Researcher: The target is a TIGR03667 family PPOX class F420-dependent oxidoreductase from Actinomycetes: MTFEMTDQVLRRLTDDTLVWLTTVTPSGRPAPRLVWFMWLDGASDPSQDAARLAPSRSACLIYSQPGAAKLRHIAVNDRVTLNFNSNELGGDAIVLAGRAELVPDAPSAAEVPGLLAKYAEMLAAIGMTAEHFTGTYTVAMRVIPDHAWTVSA

The starting binder is an antibody Fv: VH: QVQLQQSGPRLVRPSQTLSLTCAISGDSVDSYFLGWSWIRQSPSRGLEWLGRTLPPLDGYNDYAVSVKSRITVNPDTSRNQFTLQLNSVTPEDTALYYCARFRLEIGSFYLDYWGQGTLVTVSS VL: QSALTQPASVSGSPGQSITISCTGTSSNIGANNYVSWYQQHPDKAPKVLLYDVSTRPSGVSSRFSGSKSGNTASLTISGLQAEDQADYHCSSYVPDKGFVFGGGTKLTVL

Structure prediction before any mutation:
Amino acid sequence: MTFEMTDQVLRRLTDDTLVWLTTVTPSGRPAPRLVWFMWLDGASDPSQDAARLAPSRSACLIYSQPGAAKLRHIAVNDRVTLNFNSNELGGDAIVLAGRAELVPDAPSAAEVPGLLAKYAEMLAAIGMTAEHFTGTYTVAMRVIPDHAWTVSA
Amino acid sequence: QVQLQQSGPRLVRPSQTLSLTCAISGDSVDSYFLGWSWIRQSPSRGLEWLGRTLPPLDGYNDYAVSVKSRITVNPDTSRNQFTLQLNSVTPEDTALYYCARFRLEIGSFYLDYWGQGTLVTVSS
Amino acid sequence: QSALTQPASVSGSPGQSITISCTGTSSNIGANNYVSWYQQHPDKAPKVLLYDVSTRPSGVSSRFSGSKSGNTASLTISGLQAEDQADYHCSSYVPDKGFVFGGGTKLTVL
Repeated sequence: MTFEMTDQVLRRLTDDTLVWLTTVTPSGRPAPRLVWFMWLDGASDPSQDAARLAPSRSACLIYSQPGAAKLRHIAVNDRVTLNFNSNELGGDAIVLAGRAELVPDAPSAAEVPGLLAKYAEMLAAIGMTAEHFTGTYTVAMRVIPDHAWTVSA
Repeated sequence: QVQLQQSGPRLVRPSQTLSLTCAISGDSVDSYFLGWSWIRQSPSRGLEWLGRTLPPLDGYNDYAVSVKSRITVNPDTSRNQFTLQLNSVTPEDTALYYCARFRLEIGSFYLDYWGQGTLVTVSS
Repeated sequence: QSALTQPASVSGSPGQSITISCTGTSSNIGANNYVSWYQQHPDKAPKVLLYDVSTRPSGVSSRFSGSKSGNTASLTISGLQAEDQADYHCSSYVPDKGFVFGGGTKLTVL
């Protein structure tokens, strides 16, 4: 079950390094934060790890610290959004709605093809080694989109 | 321009929690490639970096090993400030406390704006 | 004890050049070029003079220069002026461990 993927949405999922993940608190409050993510197309990557992370459909993979609030939120209410920043005039805006879930028995972030390469410059910029990141951000979750709202560029 | 203004008590009793606040003007505590640090200074130890908070990765905190079990640094985006909490203080924690902006650029790591300093005495 | 070793004091006369050393280890100063220097006048906060070993922020005089060899970084102040009388701190940023500082050097301008 996938929403209709446009070239605009695929470009942002592929090229952007940051997205706003909004979860819902137990009291019903929307709680947004910026996250790092990796788009996985389950149909186009037959590797063992990719199949395990998105076995039958595409998903947005996110690694988190074990105690993060977003993990507690999705355990109670799995409805989430992913929002990409617009350009300066409000164009090229994307909102994806979907469901979030933990990935059982997920591999280390180091074992996900392309993930550390995607974030190598950001890790260096914040003064964090790849080893520290993978040892701290040990919980995998995935967002499976089911609807999109877009504004063209 | 960027200014860091500190506030908090100057006298704290042993075993209590030291709490300081650093208010930011001319910049934002949630600016993505900036970090916000606490440093202290004493005659016997000189300058000592204590920890930082920074926005990436859903908020990341990093603490010096010497205080890691007792320290918390928290951003507050609604007030554009960040705080230091140091639990279970002893007279060894008496120092001049500074907040500072941690500049992040690829390959460059330095503290470019500092608060005015707060002398905190830990004594009965 | 400070992670980086600096002389406790140095002195010089106006117009002279002086050099302040900062010695660390292969795990900090020797590992990378994340070295910075701070000037601190009495009762004032530190102010960054150099970063990346030798890079001057805008507004810092070219009389301040920096270098590094092995595990030792150096700050050189040429053409000493009375306003250079201050404390000078070196630091090294170590990924995942944060900043480590020297013990500070008091410069007296005679």

Where do they meet?

Modeller: Every structure and binding outcome here comes from computation rather than experiment. With each chain numbered sequentially, the site centres on target Ala125 and Ile126, at the end of a helix, and the following loop from Gly127 to Thr129. Heavy-chain CDR-H2 also reaches target Trp36, Tyr137 and the basic Arg33 and Lys70.

Researcher: What does heavy-chain F109R, in CDR-H3, do?

Modeller: Predicted binding is far weaker than for the starting design. The phenylalanine rests against target Ala125 and Gly127, whereas the mutant has no reliable pose. A charged group is probably a poor partner for those small, uncharged residues.

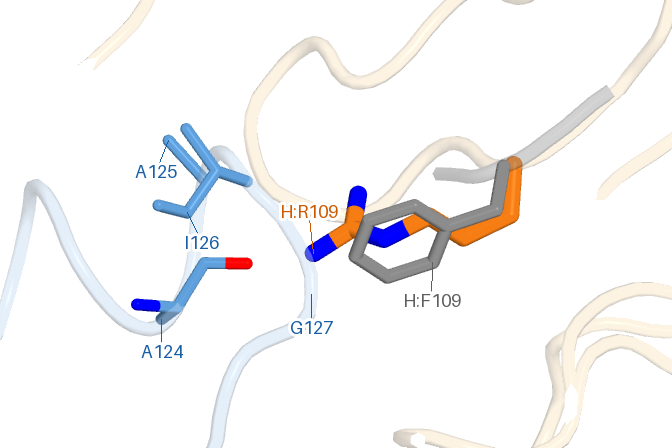
Heavy-chain F109R is overlaid on the earlier pose near target Ala125 and Gly127, with the old side chain gray, the new one orange and target residues blue. Here and below, any dashes link polar atoms that lie close in one sampled model; a bond that most other predictions lack is treated as absent in the text.

Researcher: And heavy-chain Y60R, in CDR-H2?

Modeller: This makes predicted binding much weaker. The tyrosine lies against target Met128 and His132 and hydrogen-bonds to the histidine. The mutant cannot be placed confidently, perhaps because flexible arginine cannot replace a ring that both packs and positions a hydroxyl.

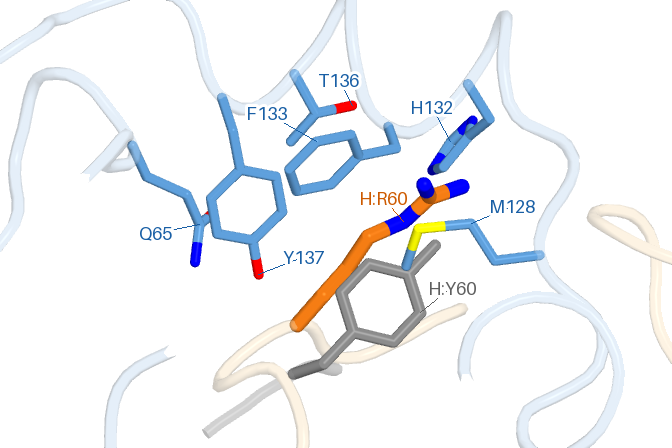
Heavy-chain Y60R is overlaid on the earlier pose beside target Met128, His132 and Thr136.

Researcher: How about heavy-chain R52W, in the same loop?

Modeller: Binding is predicted to be far weaker, so the starting design remains the current lead. The arginine hydrogen-bonds to the backbone of target Ile126. Rigid, bulky tryptophan may be unable to reproduce that reach, though there is no dependable pose to inspect.

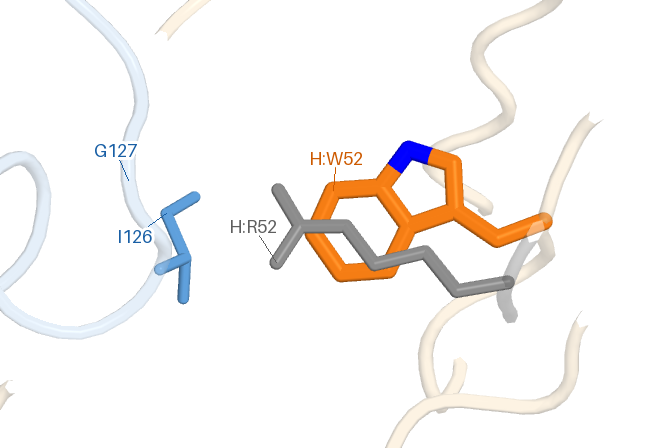
Heavy-chain R52W is shown with target Ile126 and Gly127.

Researcher: What happens with light-chain Y93F, in CDR-L3?

Modeller: Predicted binding is stronger, and this mutant becomes the current lead. The tyrosine touches target Gly127 and hydrogen-bonds to its backbone; phenylalanine keeps only the packing. Possibly that bond does not repay the cost of stripping water from the hydroxyl.

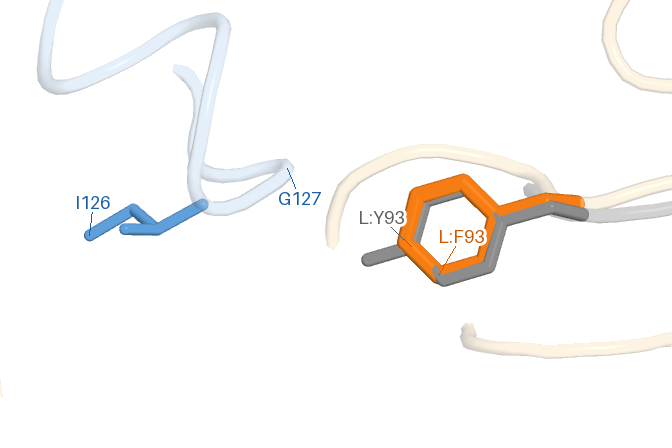
Light-chain Y93F appears beside target Ile126 and Gly127.

Researcher: How does heavy-chain L104W, in CDR-H3, compare with that lead?

Modeller: Predicted binding is about the same, so leucine stays. It contacts target Ile126, and tryptophan covers Ala125 as well. Meanwhile, heavy-chain Asp58 loses its salt bridge to target Arg33, which may offset the extra packing.

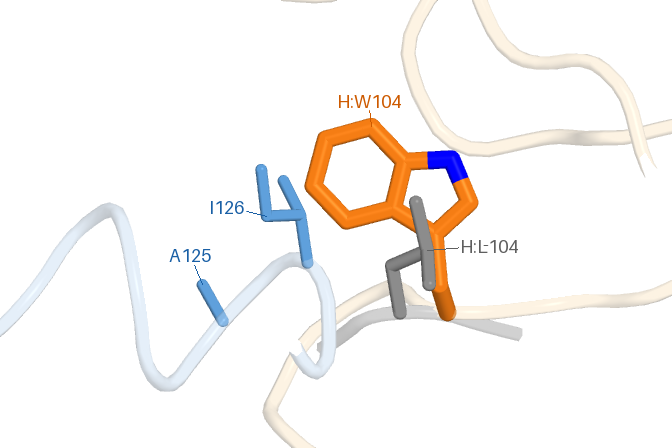
Heavy-chain L104W is shown with target Ala125 and Ile126.

Researcher: And heavy-chain L54M, in CDR-H2?

Modeller: The mutation leaves predicted binding essentially unchanged and is not kept. Both side chains lean on target Ile126, consistent with one medium-sized hydrophobic residue standing in for another.

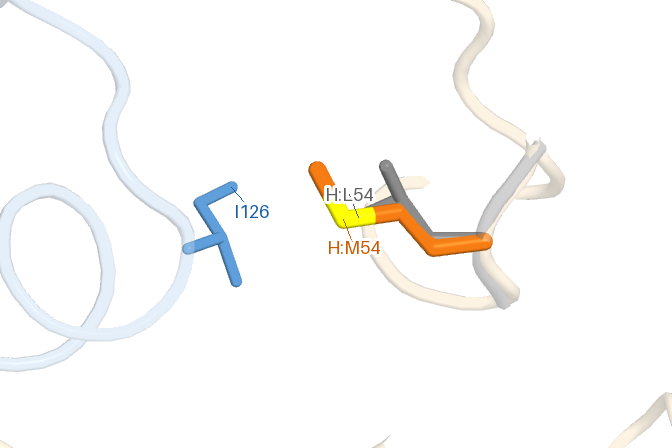
Heavy-chain L54M appears next to target Ile126.

Researcher: What about heavy-chain D58Y, further along that loop?

Modeller: Much weaker binding is predicted, and aspartate stays. It sits against target Arg33 and forms salt bridges with Arg33 and Lys70. The mutant has no trustworthy pose, plausibly because tyrosine removes the complementary charge while adding bulk.

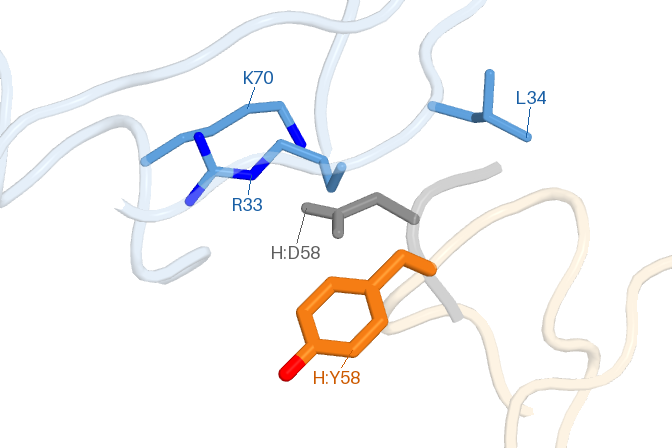
Heavy-chain D58Y is shown with target Arg33, Leu34 and Lys70.

Researcher: And its neighbour, heavy-chain L57Y?

Modeller: Predicted binding is far stronger, and the mutation joins light-chain Y93F in the current lead. Leucine contacts target Trp36, Met128, Phe133 and Tyr137. Tyrosine packs against Trp36 and Ile126 instead, keeping the hydrogen bond from its own backbone to target Tyr137.

Nearby, heavy-chain Asp58 gains packing and hydrogen bonds with target Gln65 but stops packing against Arg33, while heavy-chain Leu54 and Pro56 lose touch with target Ile126. The gain may therefore reflect a resettled loop as well as the new ring.

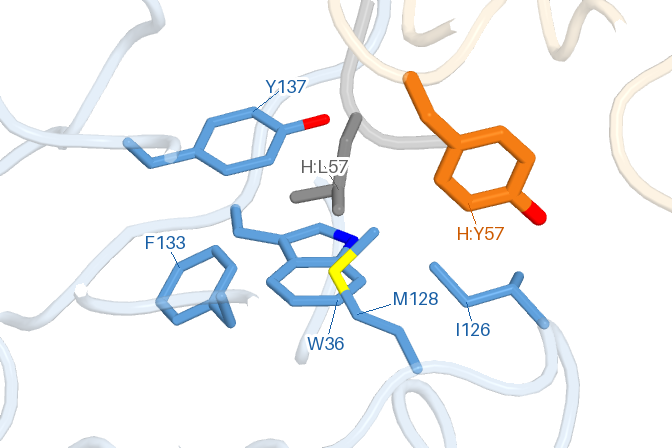
Heavy-chain L57Y is shown among target Trp36, Ile126, Met128, Phe133 and Tyr137.

Researcher: What does light-chain D96Y do in CDR-L3?

Modeller: It gives far weaker predicted binding than the current lead. The aspartate shares a backbone-to-backbone hydrogen bond with target Gly127, bonds to both backbone and side chain of Thr129, and touches Thr129 and His132. The mutant's placement is uncertain; a large ring probably fits poorly into this close polar network.

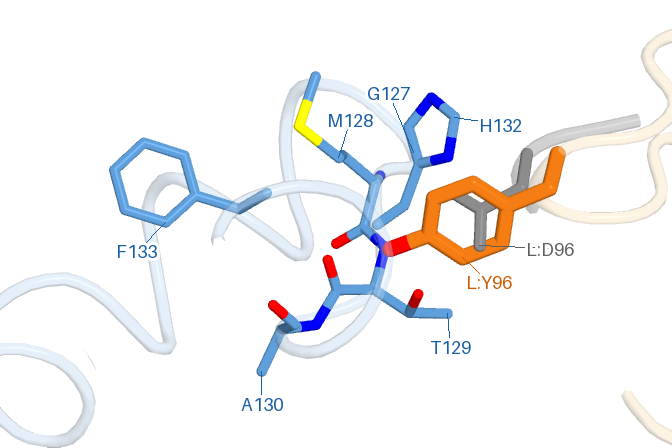
Light-chain D96Y is overlaid on the earlier pose near target Gly127, Thr129 and His132.

Researcher: Back in CDR-H2, how does heavy-chain Y60N fare?

Modeller: Predicted binding is much weaker, with no convincing pose. In the current lead, the tyrosine contacts target Met128, His132 and Thr136 and still hydrogen-bonds to His132. Asparagine and arginine can both form hydrogen bonds, so their shared result suggests that the ring's shape and reach matter.

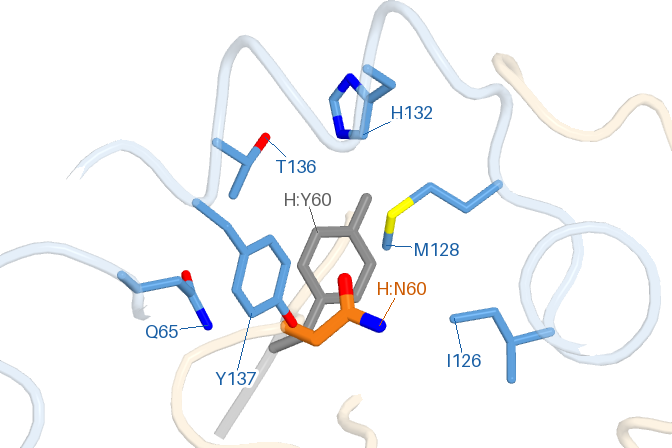
Heavy-chain Y60N is overlaid on the earlier pose beside target Met128, His132 and Thr136.

Researcher: And light-chain D96T?

Modeller: Binding is again predicted to be far weaker, so the current lead stands. Threonine keeps the backbone bond to target Gly127 and the contact with His132, but loses every interaction with Thr129. New contacts from heavy-chain Phe33 to target Met122 and heavy-chain Asp58 to target Ser64 do not compensate. Since small and large replacements both suffer, the carboxylate's bonds to Thr129 are probably important.

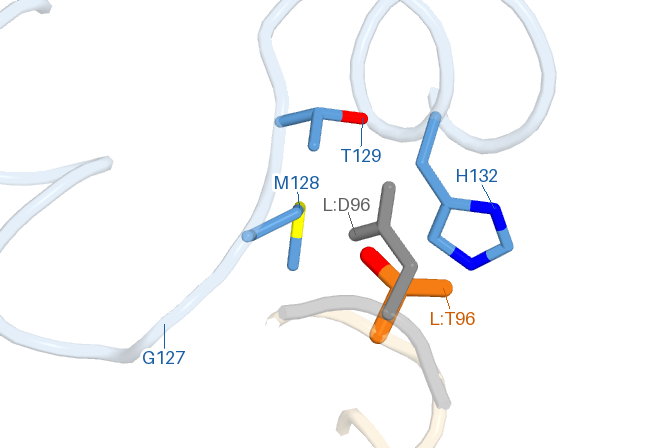
Light-chain D96T is shown with target Gly127, Met128, Thr129 and His132.

Researcher: What comes of heavy-chain F102R, in CDR-H3?

Modeller: Stronger binding is predicted, and the current lead takes on this mutation. Phenylalanine has no consistent target contact, whereas arginine hydrogen-bonds to the backbone of target Ala125. Carbonyls exposed at a helix end suit a long, positive donor, which may explain the gain even though heavy-chain Phe109 loses contact with target Ala125 and Gly127.

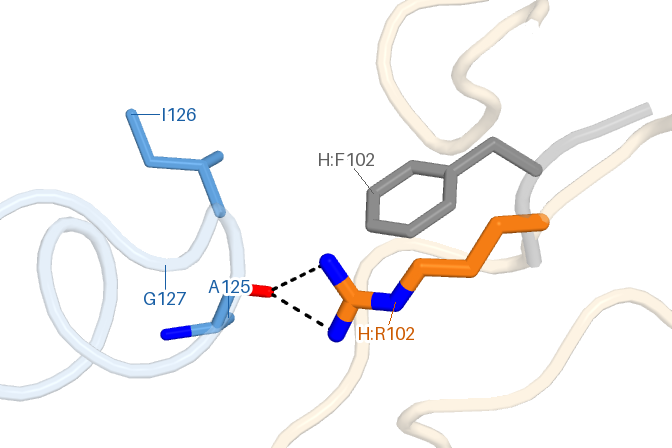
Heavy-chain F102R appears beside target Ala125, Ile126 and Gly127.

Researcher: How about light-chain P57L, in CDR-L2?

Modeller: Predicted binding hardly moves, and proline is retained. Neither residue steadily engages the target. Heavy-chain Phe109 regains contact with target Gly127, without evident benefit.

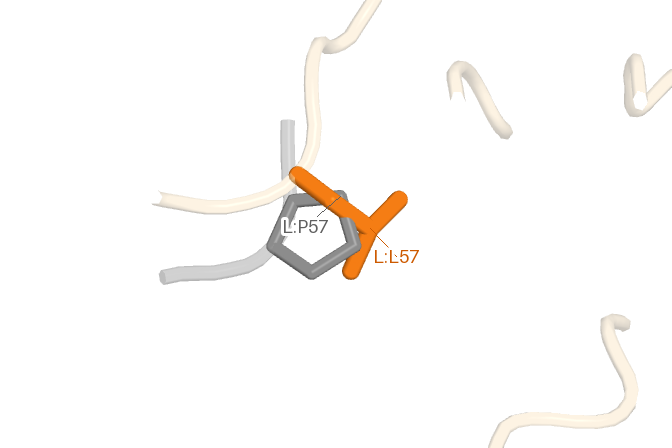
Light-chain P57L is shown with no target residue near enough to draw.

Researcher: And heavy-chain P56A, in CDR-H2?

Modeller: Predicted binding stays about level, so the mutation is left out. Proline and alanine each only graze target Leu34, suggesting that this side chain contributes little to the interface.

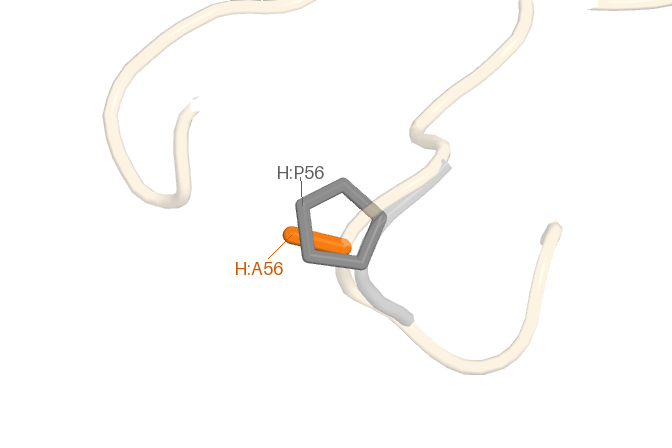
Heavy-chain P56A is shown without target residues, as none lies close enough to draw.

Researcher: Which design ranks highest overall?

Modeller: The one with light-chain Y93F and heavy-chain L57Y and F102R, which has a confidently modelled interface and far stronger predicted binding than the start: VH: QVQLQQSGPRLVRPSQTLSLTCAISGDSVDSYFLGWSWIRQSPSRGLEWLGRTLPPYDGYNDYAVSVKSRITVNPDTSRNQFTLQLNSVTPEDTALYYCARRRLEIGSFYLDYWGQGTLVTVSS VL: QSALTQPASVSGSPGQSITISCTGTSSNIGANNYVSWYQQHPDKAPKVLLYDVSTRPSGVSSRFSGSKSGNTASLTISGLQAEDQADYHCSSFVPDKGFVFGGGTKLTVL

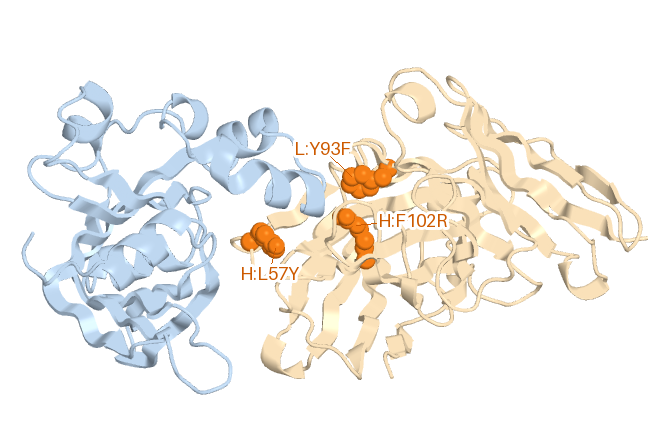
The whole final complex shows the target in pale blue, the binder in pale orange and side chains that differ from the start as orange spheres.

Researcher: What does this target want from a binder?

Modeller: The predictions favor arginines at heavy-chain 52 and 102, bonding to the backbone of target Ile126 and Ala125 respectively. They favor tyrosine at heavy-chain 57 against target Ile126, tyrosine at heavy-chain 60 against Met128 and His132, and phenylalanine at light-chain 93 over Gly127. Aspartates suit heavy-chain 58, facing target Gln65 and Lys70, and light-chain 96, facing Thr129.

The hydrophobic swaps at heavy-chain 54, 56 and 104 and light-chain 57 make little predicted difference. The predictions argue against replacing either aspartate, removing the ring at heavy-chain 60, or placing tryptophan at heavy-chain 52. Arginine's value depends on position: it is favored at heavy-chain 102 but best avoided at 109, even within the same loop.